# Side-chain changes in a nanobody against dihydrofolate reductase

The target, dihydrofolate reductase from a winged insect (Pterygota): MSQVKLNLIAAACDNMGIGVNGALPWRLKKEMAYFTTMTSKVSEPTKVNAVIMGRRTWDCIPDKYRPLQDRVNIVLTHNVDSVKENVPEGVMVFPGLDEAIKYIEGREDIESTWVIGGSSIYRAAMTHPNCGKIYLTEIQKSFDCDTFFPNIDKQQFHLVDEEQIPGEKQVEGNISYYFRVYKKL

The starting binder, a nanobody: EVQLVESGGGLVQAGGSLRLSCAASGFSKKIDIMYWYRQAPGKEREWVAAIDITLDTYYADSVKGRFTISRDNSKNTVYLQMNSLKPEDTAVYYCNVRVDDYDDEPERYWGQGTQVTVSS

Predicted starting complex, target first:
């Protein structure tokens, strides 16, 4: 019954970079655990979350980690029929966000929906009427990247505190970062 | 057929300026993000700047504040305004594009490059 909200989740370094050659330029265990927790957690055991990604992001996930466990994996592609033949059973394939949202609306067991990349999918979700919150880990270091998170329009989104998300600086090795949450007005 | 044509390179004195252009043609889908890379002799190709279809811009630290990337979506053309040029900016400059995250492209699209030489 409730409208599907597209929560965006990403980790970006200085210059808004999120990846290079299909990989992360950093290795942050706590940040990866945060991603898994946020995209997987549900309020009751009969619920499940969905993750939406572009086909390029799907291809970049190592075989041993895909589909992402305990989540409904949704892959967006212009070539739905061909991609369906090459993904494991249970992975959903659609041509775009509107079709994915319609599918999610038909599933009462899907509690929350997470957009996990790449750049063009984040951009489409951020400007979509169903855009929810943006969960952005802000890494305080520059890395060479070829893939970027869209700039967040501070006239439409404002920083918020969420009780279960630490607001203080995180440190792993010589890399510091913040878990930030942005909400649309 | 897909084609990327860089232009605007040349010889310039340190502190000078150049404007590079790259026209993209032959694409059946909209180009999501356009890039500039450069390659100095004996070095690996390195990313310089990027601009997406909504005109958000991204820069490497080494050029931030000196270079400005822009694009004209109606012409599928990307530009690089290079100011305060230094000898270390000497390189062949390449444009590159990506269509989107939806489909795998069989290979990256590269132009032939344009030489920029900055003399001291």
């Amino acid at each position: 019954m409730s409208q599907v909200k597209l929560n965006l989740i990403a980790a970006a370094c200085d210059n808004m970079g999120i990846g290079v050659n299909g990989a992360l330029p950093w290795r942050l265990k706590k940040e990866m655990a945060y991603f898994t927790t946020m995209t997987s957690k549900v309020s009751e055991p009969t619920k499940v979350n969905a993750v939406i990604m572009g086909r390029r992001t799907w291809d970049c996930i190592p075989d041993k980690y895909r589909p992402l466990q305990d989540r409904v994996n949704i892959v967006l592609t212009h070539n739905v029929d061909s991609v369906k033949e090459n993904v494991p059973e249970g992975v959903m394939v659609f041509p775009g966000l509107d079709e994915a949202i319609k599918y999610i609306e038909g599933r009462e067991d899907i509690e929350s929906t997470w957009v996990i990349g790449g750049s063009s999918i984040y951009r489409a979700a951020m400007t979509h009427p169903n855009c929810g919150k943006i969960y952005l880990t802000e890494i305080q270091k520059s890395f060479d990247c070829d893939t970027f998170f869209p700039n967040i329009d501070k006239q439409q989104f404002h920083l918020v505190d969420e009780e279960q998300i630490p607001g203080e600086k995180q440190v792993e090795g010589n890399i510091s970062y913040y878990f930030r949450v942005y909400k649309k007005l | 057929e897909v084609q990327l044509v860089e232009s605007g390179g040349g010889l310039v004195q340190a502190g000078g300026s150049l404007r590079l252009s790259c026209a993209a043609s032959g694409f059946s889908k909209k180009i999501d993000i356009m890039y500039w890379y450069r390659q100095a002799p004996g070095k690996e190709r390195e990313w310089v700047a990027a601009i997406d279809i909504t005109l958000d811009t991204y820069y490497a630290d080494s050029v931030k504040g000196r270079f400005t990337i822009s694009r004209d979506n109606s012409k599928n053309t990307v530009y690089l305004q290079m100011n305060s040029l230094k000898p270390e900016d000497t390189a062949v400059y390449y444009c590159n594009v990506r269509v989107d995250d939806y489909d795998d492209e069989p290979e990256r699209y590269w132009g032939q490059g344009t030489q920029v030489t900055v003399s001291s």

Numbering is sequential along each chain, not by an antibody scheme. All structures and binding outcomes here are computed, not measured.

The site includes a target strand carrying Asp146, Thr147 and Phe148, the loop that follows it, and helical residues Ser119 and Arg123. The binder's first two binding loops, CDR1 and CDR2, face this region. CDR3 reaches toward target Arg55, Arg56 and the stretch from Leu76 to Asn79.

Each trial alters the best design so far, called the reference, and is compared with it. Changes always name binder residues.

## Trial 1: p.Asp56Ile

In the prediction, p.Asp56Ile seems to hurt binding severely. Binder Asp56, in CDR2, rests against target Asn151 and hydrogen-bonds to its backbone. Isoleucine's side chain cannot make that bond, and the variant finds no reliable placement on the target. This suggests that the position needs a polar group.

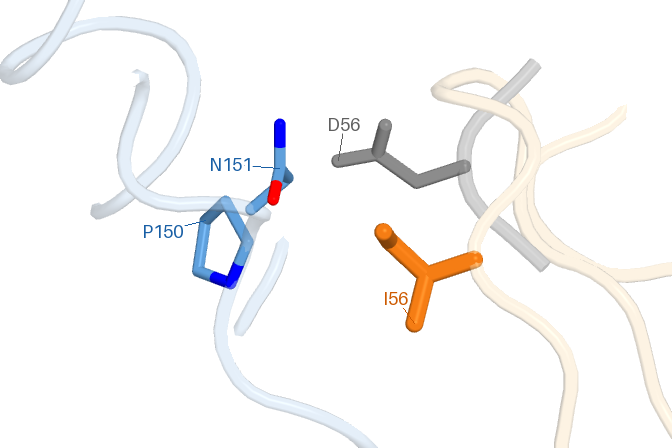
The p.Asp56Ile change beside target Pro150 and Asn151, with the old side chain gray, the new one orange and target residues blue. Dashes in these pictures mark polar contacts in a single prediction; the text goes by what most predictions agree on, which may be fewer bonds.

## Trial 2: p.Asp52Phe

Per the model, binding after p.Asp52Phe moves downward. Binder Asp52, in CDR2, forms a salt bridge with target Arg123. Phenylalanine lies against target Ser119, Arg123 and Phe148, but offers the arginine no opposite charge, and binder Ile33 loses its contact with Phe148. The added nonpolar surface apparently does not repay these losses.

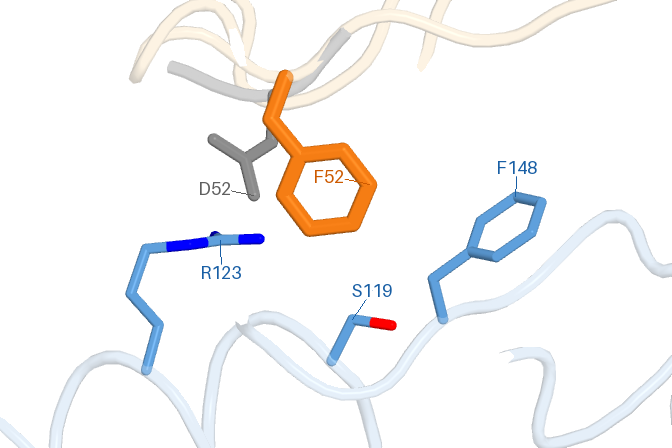
The p.Asp52Phe change with target Ser119, Arg123 and Phe148.

## Trial 3: p.Tyr58Val

With p.Tyr58Val in place, predicted binding falls sharply. The ring of binder Tyr58, in CDR2, covers target Met16 and Phe148. With valine, no convincing complex emerges. Valine is hydrophobic but short, and probably cannot span the surface that the ring covers.

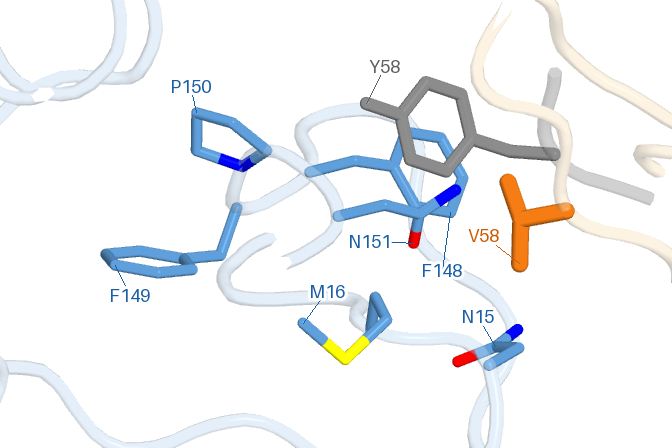
The p.Tyr58Val change with target Asn15, Met16 and Phe148 through Asn151.

## Trial 4: p.Asp56Leu

The change p.Asp56Leu seems to do great harm to modelled binding. Again the side chain that hydrogen-bonds to the backbone of target Asn151 is removed, and the binder has no dependable pose. Leucine branches farther from the backbone than isoleucine, so their shared lack of polarity is a likelier cause than either one's shape.

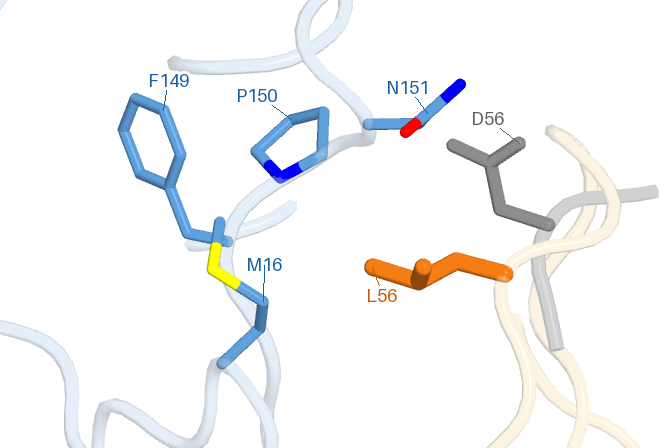
The p.Asp56Leu change with target Met16, Phe149, Pro150 and Asn151.

## Trial 5: p.Arg98Val

After p.Arg98Val, computed binding moves far downward. Binder Arg98, in CDR3, forms a salt bridge with target Asp146 and a hydrogen bond with Thr147, although it sits near the like charge of target Arg56. Valine makes no lasting contact, and binder Ala50, Asp100 and Asp101 also lose interactions. Any relief from repulsion seems outweighed by losing a long, positive side chain near the target's aspartate.

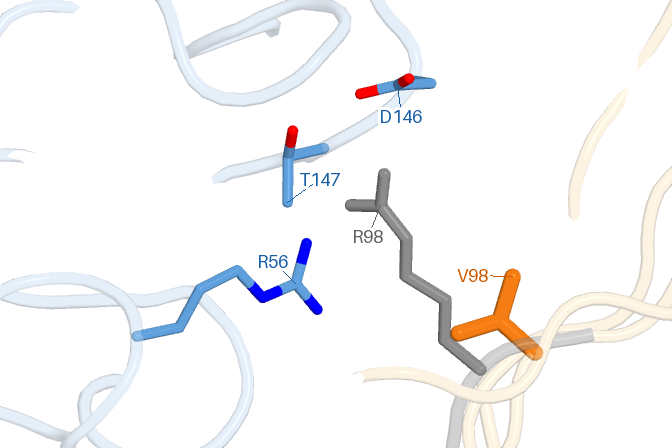
The p.Arg98Val change with target Arg56, Asp146 and Thr147.

## Trial 6: p.Asp101Asn + p.Asp103Ser

With p.Asp101Asn + p.Asp103Ser in place, predicted binding falls. In CDR3, binder Asp101 pairs with target Arg56 and hydrogen-bonds around Ser119 and Ser120, while binder Asp103 bonds to target Thr77, His78 and Asn79. The new asparagine holds no stable contact, and the serine only grazes target Arg55 and Leu76. Removing negative charge beside the target's arginines may loosen the loop, but the two effects cannot be separated.

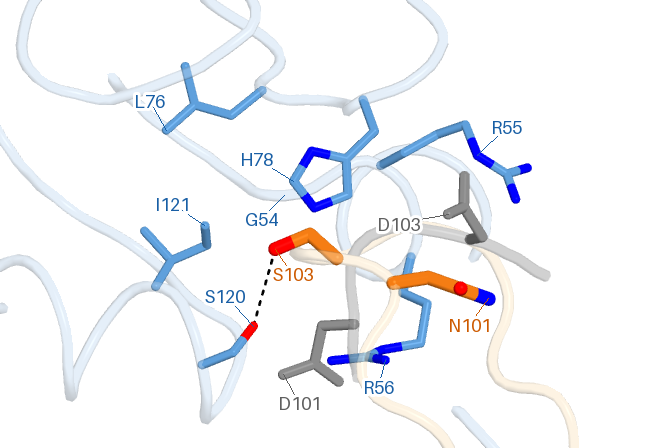
The p.Asp101Asn + p.Asp103Ser changes, with the old binder laid onto the new pose, near target Arg55, Arg56, Leu76, His78 and Ser120.

## Trial 7: p.Ile33Tyr

In the prediction, p.Ile33Tyr seems to help binding. Binder Ile33, in CDR1, touches only target Phe148. Tyrosine keeps that contact, extends over target Ser119 and Thr147, and hydrogen-bonds to Ser119 and the backbone of Phe148. A ring tipped with a hydroxyl appears to suit this partly polar surface, even though binder Arg98 loses its bond to target Thr147. The variant becomes the reference.

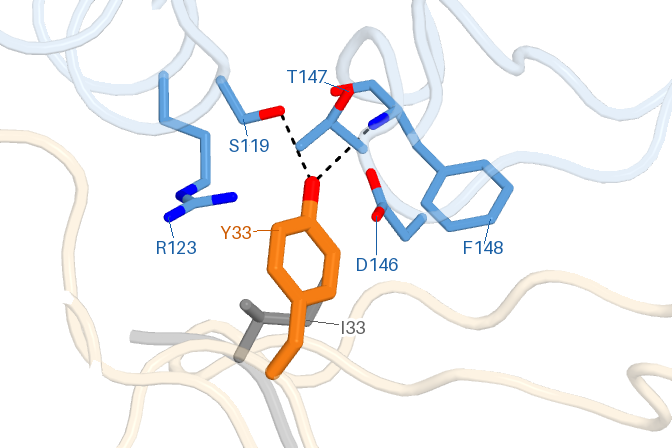
The p.Ile33Tyr change with target Ser119, Arg123, Asp146, Thr147 and Phe148.

## Trial 8: p.Tyr102Ile

Per the model, binding after p.Tyr102Ile moves upward. Binder Tyr102, in CDR3, lies against target Leu76, Thr77, His78 and Ile121, and isoleucine retains all these neighbors. Backbone hydrogen bonding shifts from target Arg55 and Thr77 to target Arg56. Elsewhere, binder Arg98 gains a bond to the backbone of target Asp146, while binder Asp101 loses bonds to the backbones of target Ser119 and Ser120. The smaller side chain may let the loop settle differently, though this mixed exchange does not clearly explain the gain. The change is carried forward.

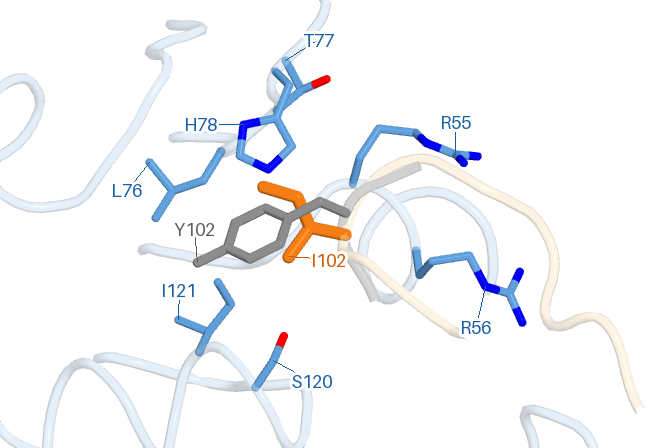
The p.Tyr102Ile change with target Arg55, Arg56, Leu76, Thr77, His78 and Ile121.

## Trial 9: p.Asp104Gly

With p.Asp104Gly in place, predicted binding stays about level. Binder Asp104, in CDR3, only brushes target Arg55 and Arg56, and glycine does the same. An acid near arginines might look valuable, but this one forms no salt bridge and seems dispensable. The reference keeps its aspartate.

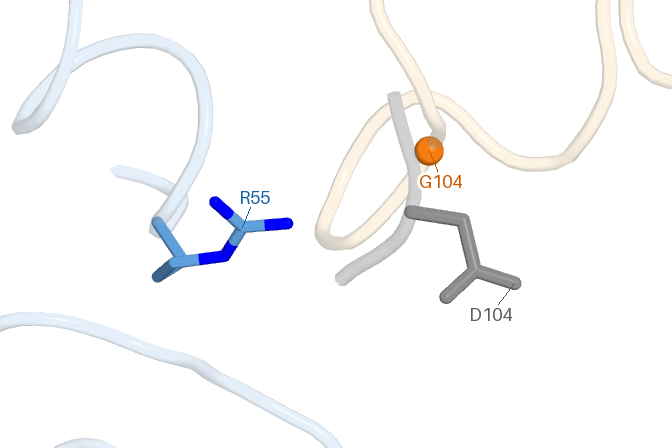
The p.Asp104Gly change near target Arg55.

## Trial 10: p.Asp56Asn + p.Tyr58Trp

Together, p.Asp56Asn + p.Tyr58Trp seem to help modelled binding. Binder Asn56 preserves the aspartate's hydrogen bond to the backbone of target Asn151 and adds contact with Pro150. Binder Trp58 gives up tyrosine's contact with target Met16, but covers Phe148 and Phe149 and hydrogen-bonds to the latter's backbone. Nearby, binder Thr54 and Thr57 engage target Arg123 and Asn151, respectively, while a few contacts elsewhere lapse.

Position 56 apparently can do without a charge if it stays polar, and tryptophan offers both a broad ring and a hydrogen-bond donor. Neither change is tested alone, so the credit belongs to the pair, which enters the reference.

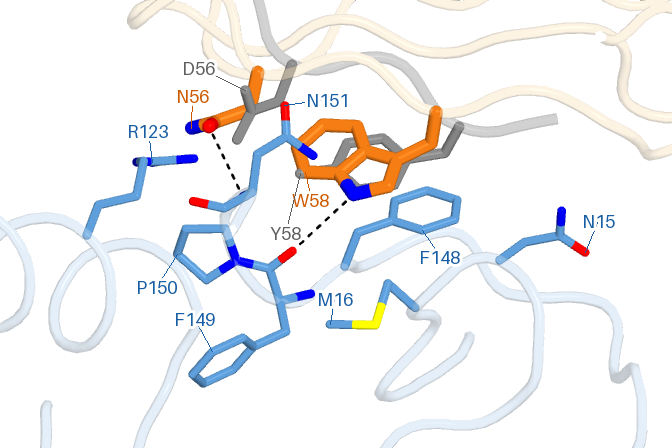
The p.Asp56Asn + p.Tyr58Trp changes with target Asn15, Met16, Arg123 and Phe148 through Asn151.

## Trial 11: p.Tyr35Lys + p.Pro106Phe

After p.Tyr35Lys + p.Pro106Phe, computed binding moves downward. Binder Tyr35, in CDR1, leans on target Asp146 and hydrogen-bonds to its backbone. Lysine keeps the bond but loses the packing, and gains no salt bridge. In CDR3, binder Pro106 rests on target Arg56, whereas phenylalanine meets target Asn21 and Gly22. Lost packing or the loss of proline's rigidity could be responsible, and new hydrogen bonds from binder Asp100 and Asp101 do not appear to compensate.

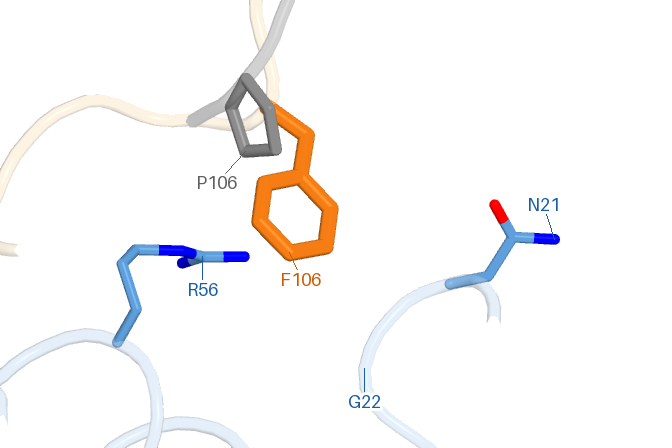
The p.Pro106Phe change with target Asn21, Gly22 and Arg56.

## Trial 12: p.Trp58Leu

With p.Trp58Leu in place, predicted binding falls steeply. Leucine replaces the binder ring that covers target Phe148 and Phe149 and bonds to the Phe149 backbone, and the complex can no longer be modelled with confidence. Taken with the valine result, this suggests that position 58 needs a broad aromatic face, beyond simple hydrophobicity.

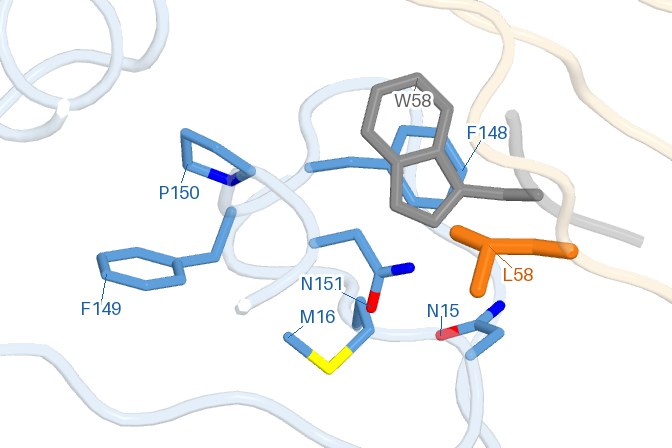
The p.Trp58Leu change with target Asn15, Met16 and Phe148 through Asn151.

## Trial 13: p.Arg98Lys + p.Ile102Gly

In the prediction, p.Arg98Lys + p.Ile102Gly seems to matter little for binding. Binder Arg98 has a salt bridge to target Asp146 and hydrogen bonds to Asp146 and Thr147, whereas lysine hardly reaches them. Binder Ile102, which in this reference sits against target Gly54, Leu76 and His78, becomes a glycine that merely skims target Arg55 and Arg56.

These losses do not explain a level outcome. Lysine keeps the positive charge that valine lacks, which may be enough at position 98, and close packing at 102 seems optional in this combination. Neither change is kept.

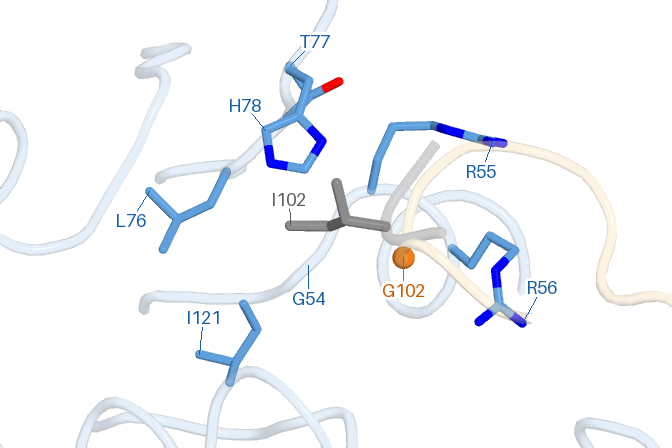
The p.Ile102Gly change with target Gly54 through Arg56, Leu76 through His78, and Ile121.

## Trial 14: p.Tyr59Arg

Per the model, binding after p.Tyr59Arg moves neither up nor down to any real extent. Binder Tyr59, in CDR2, hydrogen-bonds to target Asn15 through its own backbone, and arginine keeps only a faint contact there. The side chain probably contributes little, and the reference stands.

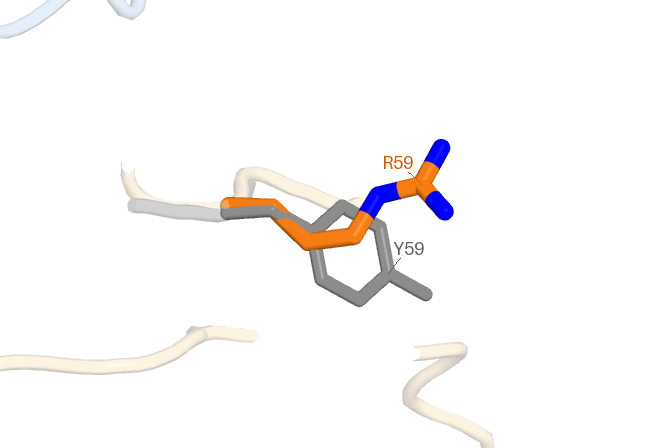
The p.Tyr59Arg change, with no target residue close enough to be drawn.

## Trial 15: p.Asp104Arg

With p.Asp104Arg in place, predicted binding stays roughly level. In this reference, the backbone of binder Asp104 hydrogen-bonds to target Arg56. The new arginine makes only glancing contact, and binder Asp103 loses a backbone bond to target Arg55. Since both removing and reversing the charge are tolerated, this side chain appears peripheral. The change is not adopted.

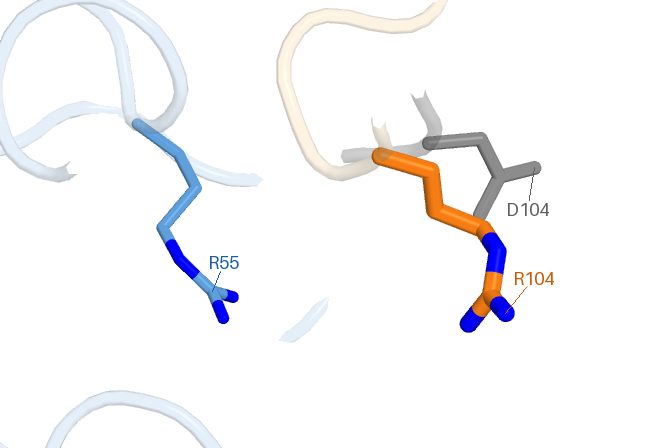
The p.Asp104Arg change near target Arg55.

## Trial 16: p.Asp101Trp + p.Asp103Phe

The pair p.Asp101Trp + p.Asp103Phe seems to hurt modelled binding badly. Binder Asp101 bonds through its backbone to target Arg56, and binder Asp103 hydrogen-bonds with target Arg55, Thr77 and His78. With both replaced by rings, no credible pose remains. As in trial 6, the loop loses negative charge, and here bulk may add crowding. Which position matters more is unresolved.

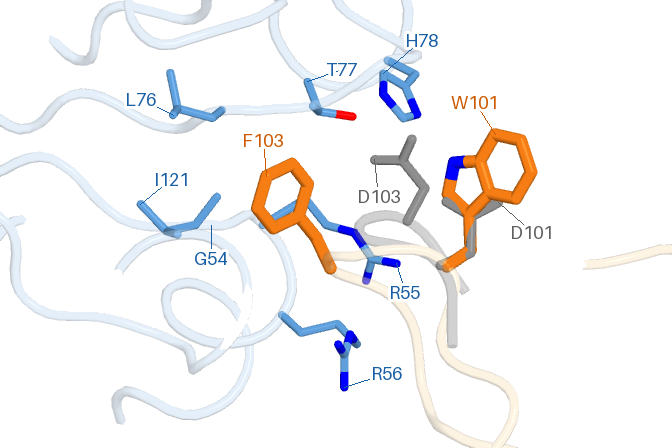
The p.Asp101Trp + p.Asp103Phe variant laid onto the earlier design's pose, near target Arg55, Arg56, Thr77 and His78.

## Trial 17: p.Asp32Gln

After p.Asp32Gln, computed binding moves downward. Binder Asp32, in CDR1, forms a salt bridge with target Arg123. Glutamine reduces this to a hydrogen bond, and neighboring binder Tyr33 loses its packing against target Phe148. A neutral polar group seems an incomplete substitute for the charge.

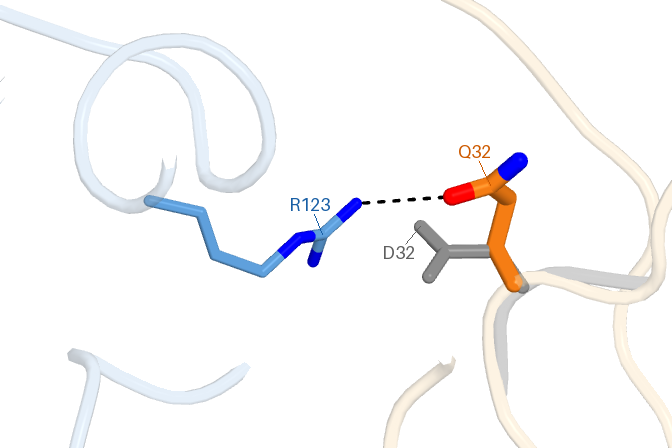
The p.Asp32Gln change with target Arg123.

## Trial 18: p.Asp52His

With p.Asp52His in place, predicted binding falls a long way. Histidine still touches target Arg123 and hydrogen-bonds to it, but the salt bridges from both binder Asp52 and binder Asp32 disappear. Binder Thr54 also loses contact with that arginine, and binder Asn56 with target Pro150. As with phenylalanine, putting a ring in place of the small acid seems to disturb neighboring contacts as well as removing a charge pair.

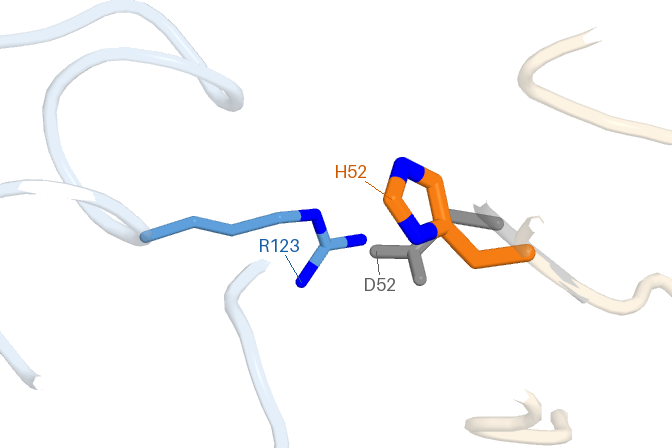
The p.Asp52His change with target Arg123.

## The design with p.Ile33Tyr + p.Asp56Asn + p.Tyr58Trp + p.Tyr102Ile

The best design overall is the reference established in trial 10. It is predicted to bind far better than the starting nanobody, and its interface is modelled with confidence.

Its sequence: EVQLVESGGGLVQAGGSLRLSCAASGFSKKIDYMYWYRQAPGKEREWVAAIDITLNTWYADSVKGRFTISRDNSKNTVYLQMNSLKPEDTAVYYCNVRVDDIDDEPERYWGQGTQVTVSS

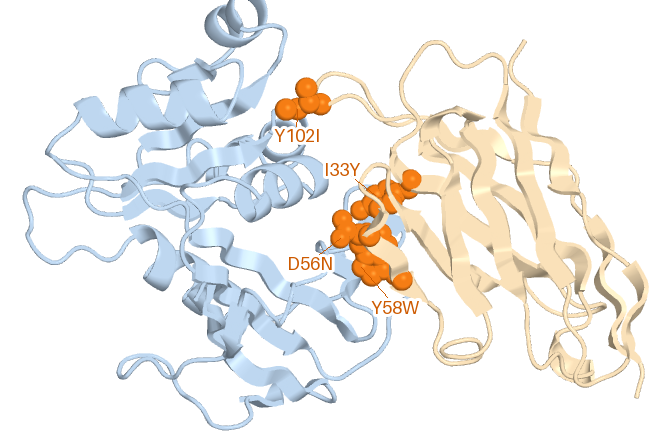
The whole final complex, with the target pale blue, the binder pale orange and side chains that differ from the start as orange spheres.

## What this target wants from a binder

The predictions favor aromatic side chains that can also hydrogen-bond around target Phe148: tyrosine at binder position 33, and tryptophan or tyrosine at 58. Beside target Asn151, they favor a small polar residue at binder position 56, with Asn56 and Trp58 the best combination tried. Aliphatic replacements at either 56 or 58 are best avoided.

They also favor complementary charges. Target Arg123 is best met by binder Asp32 and Asp52, and target Asp146 by a long, positive residue at binder position 98. Neutral substitutes at these positions lower predicted binding even when they still touch the target.

In CDR3, the predictions favor keeping binder Asp101 and Asp103 beside the target's Arg55, Arg56, Thr77 and His78, although the evidence comes only from paired changes. The same caution applies to keeping binder Tyr35 and Pro106. Isoleucine is preferred to tyrosine at binder position 102, though bulk there does not seem essential. Binder positions 59 and 104 tolerate the substitutions tried, with little predicted gain or loss.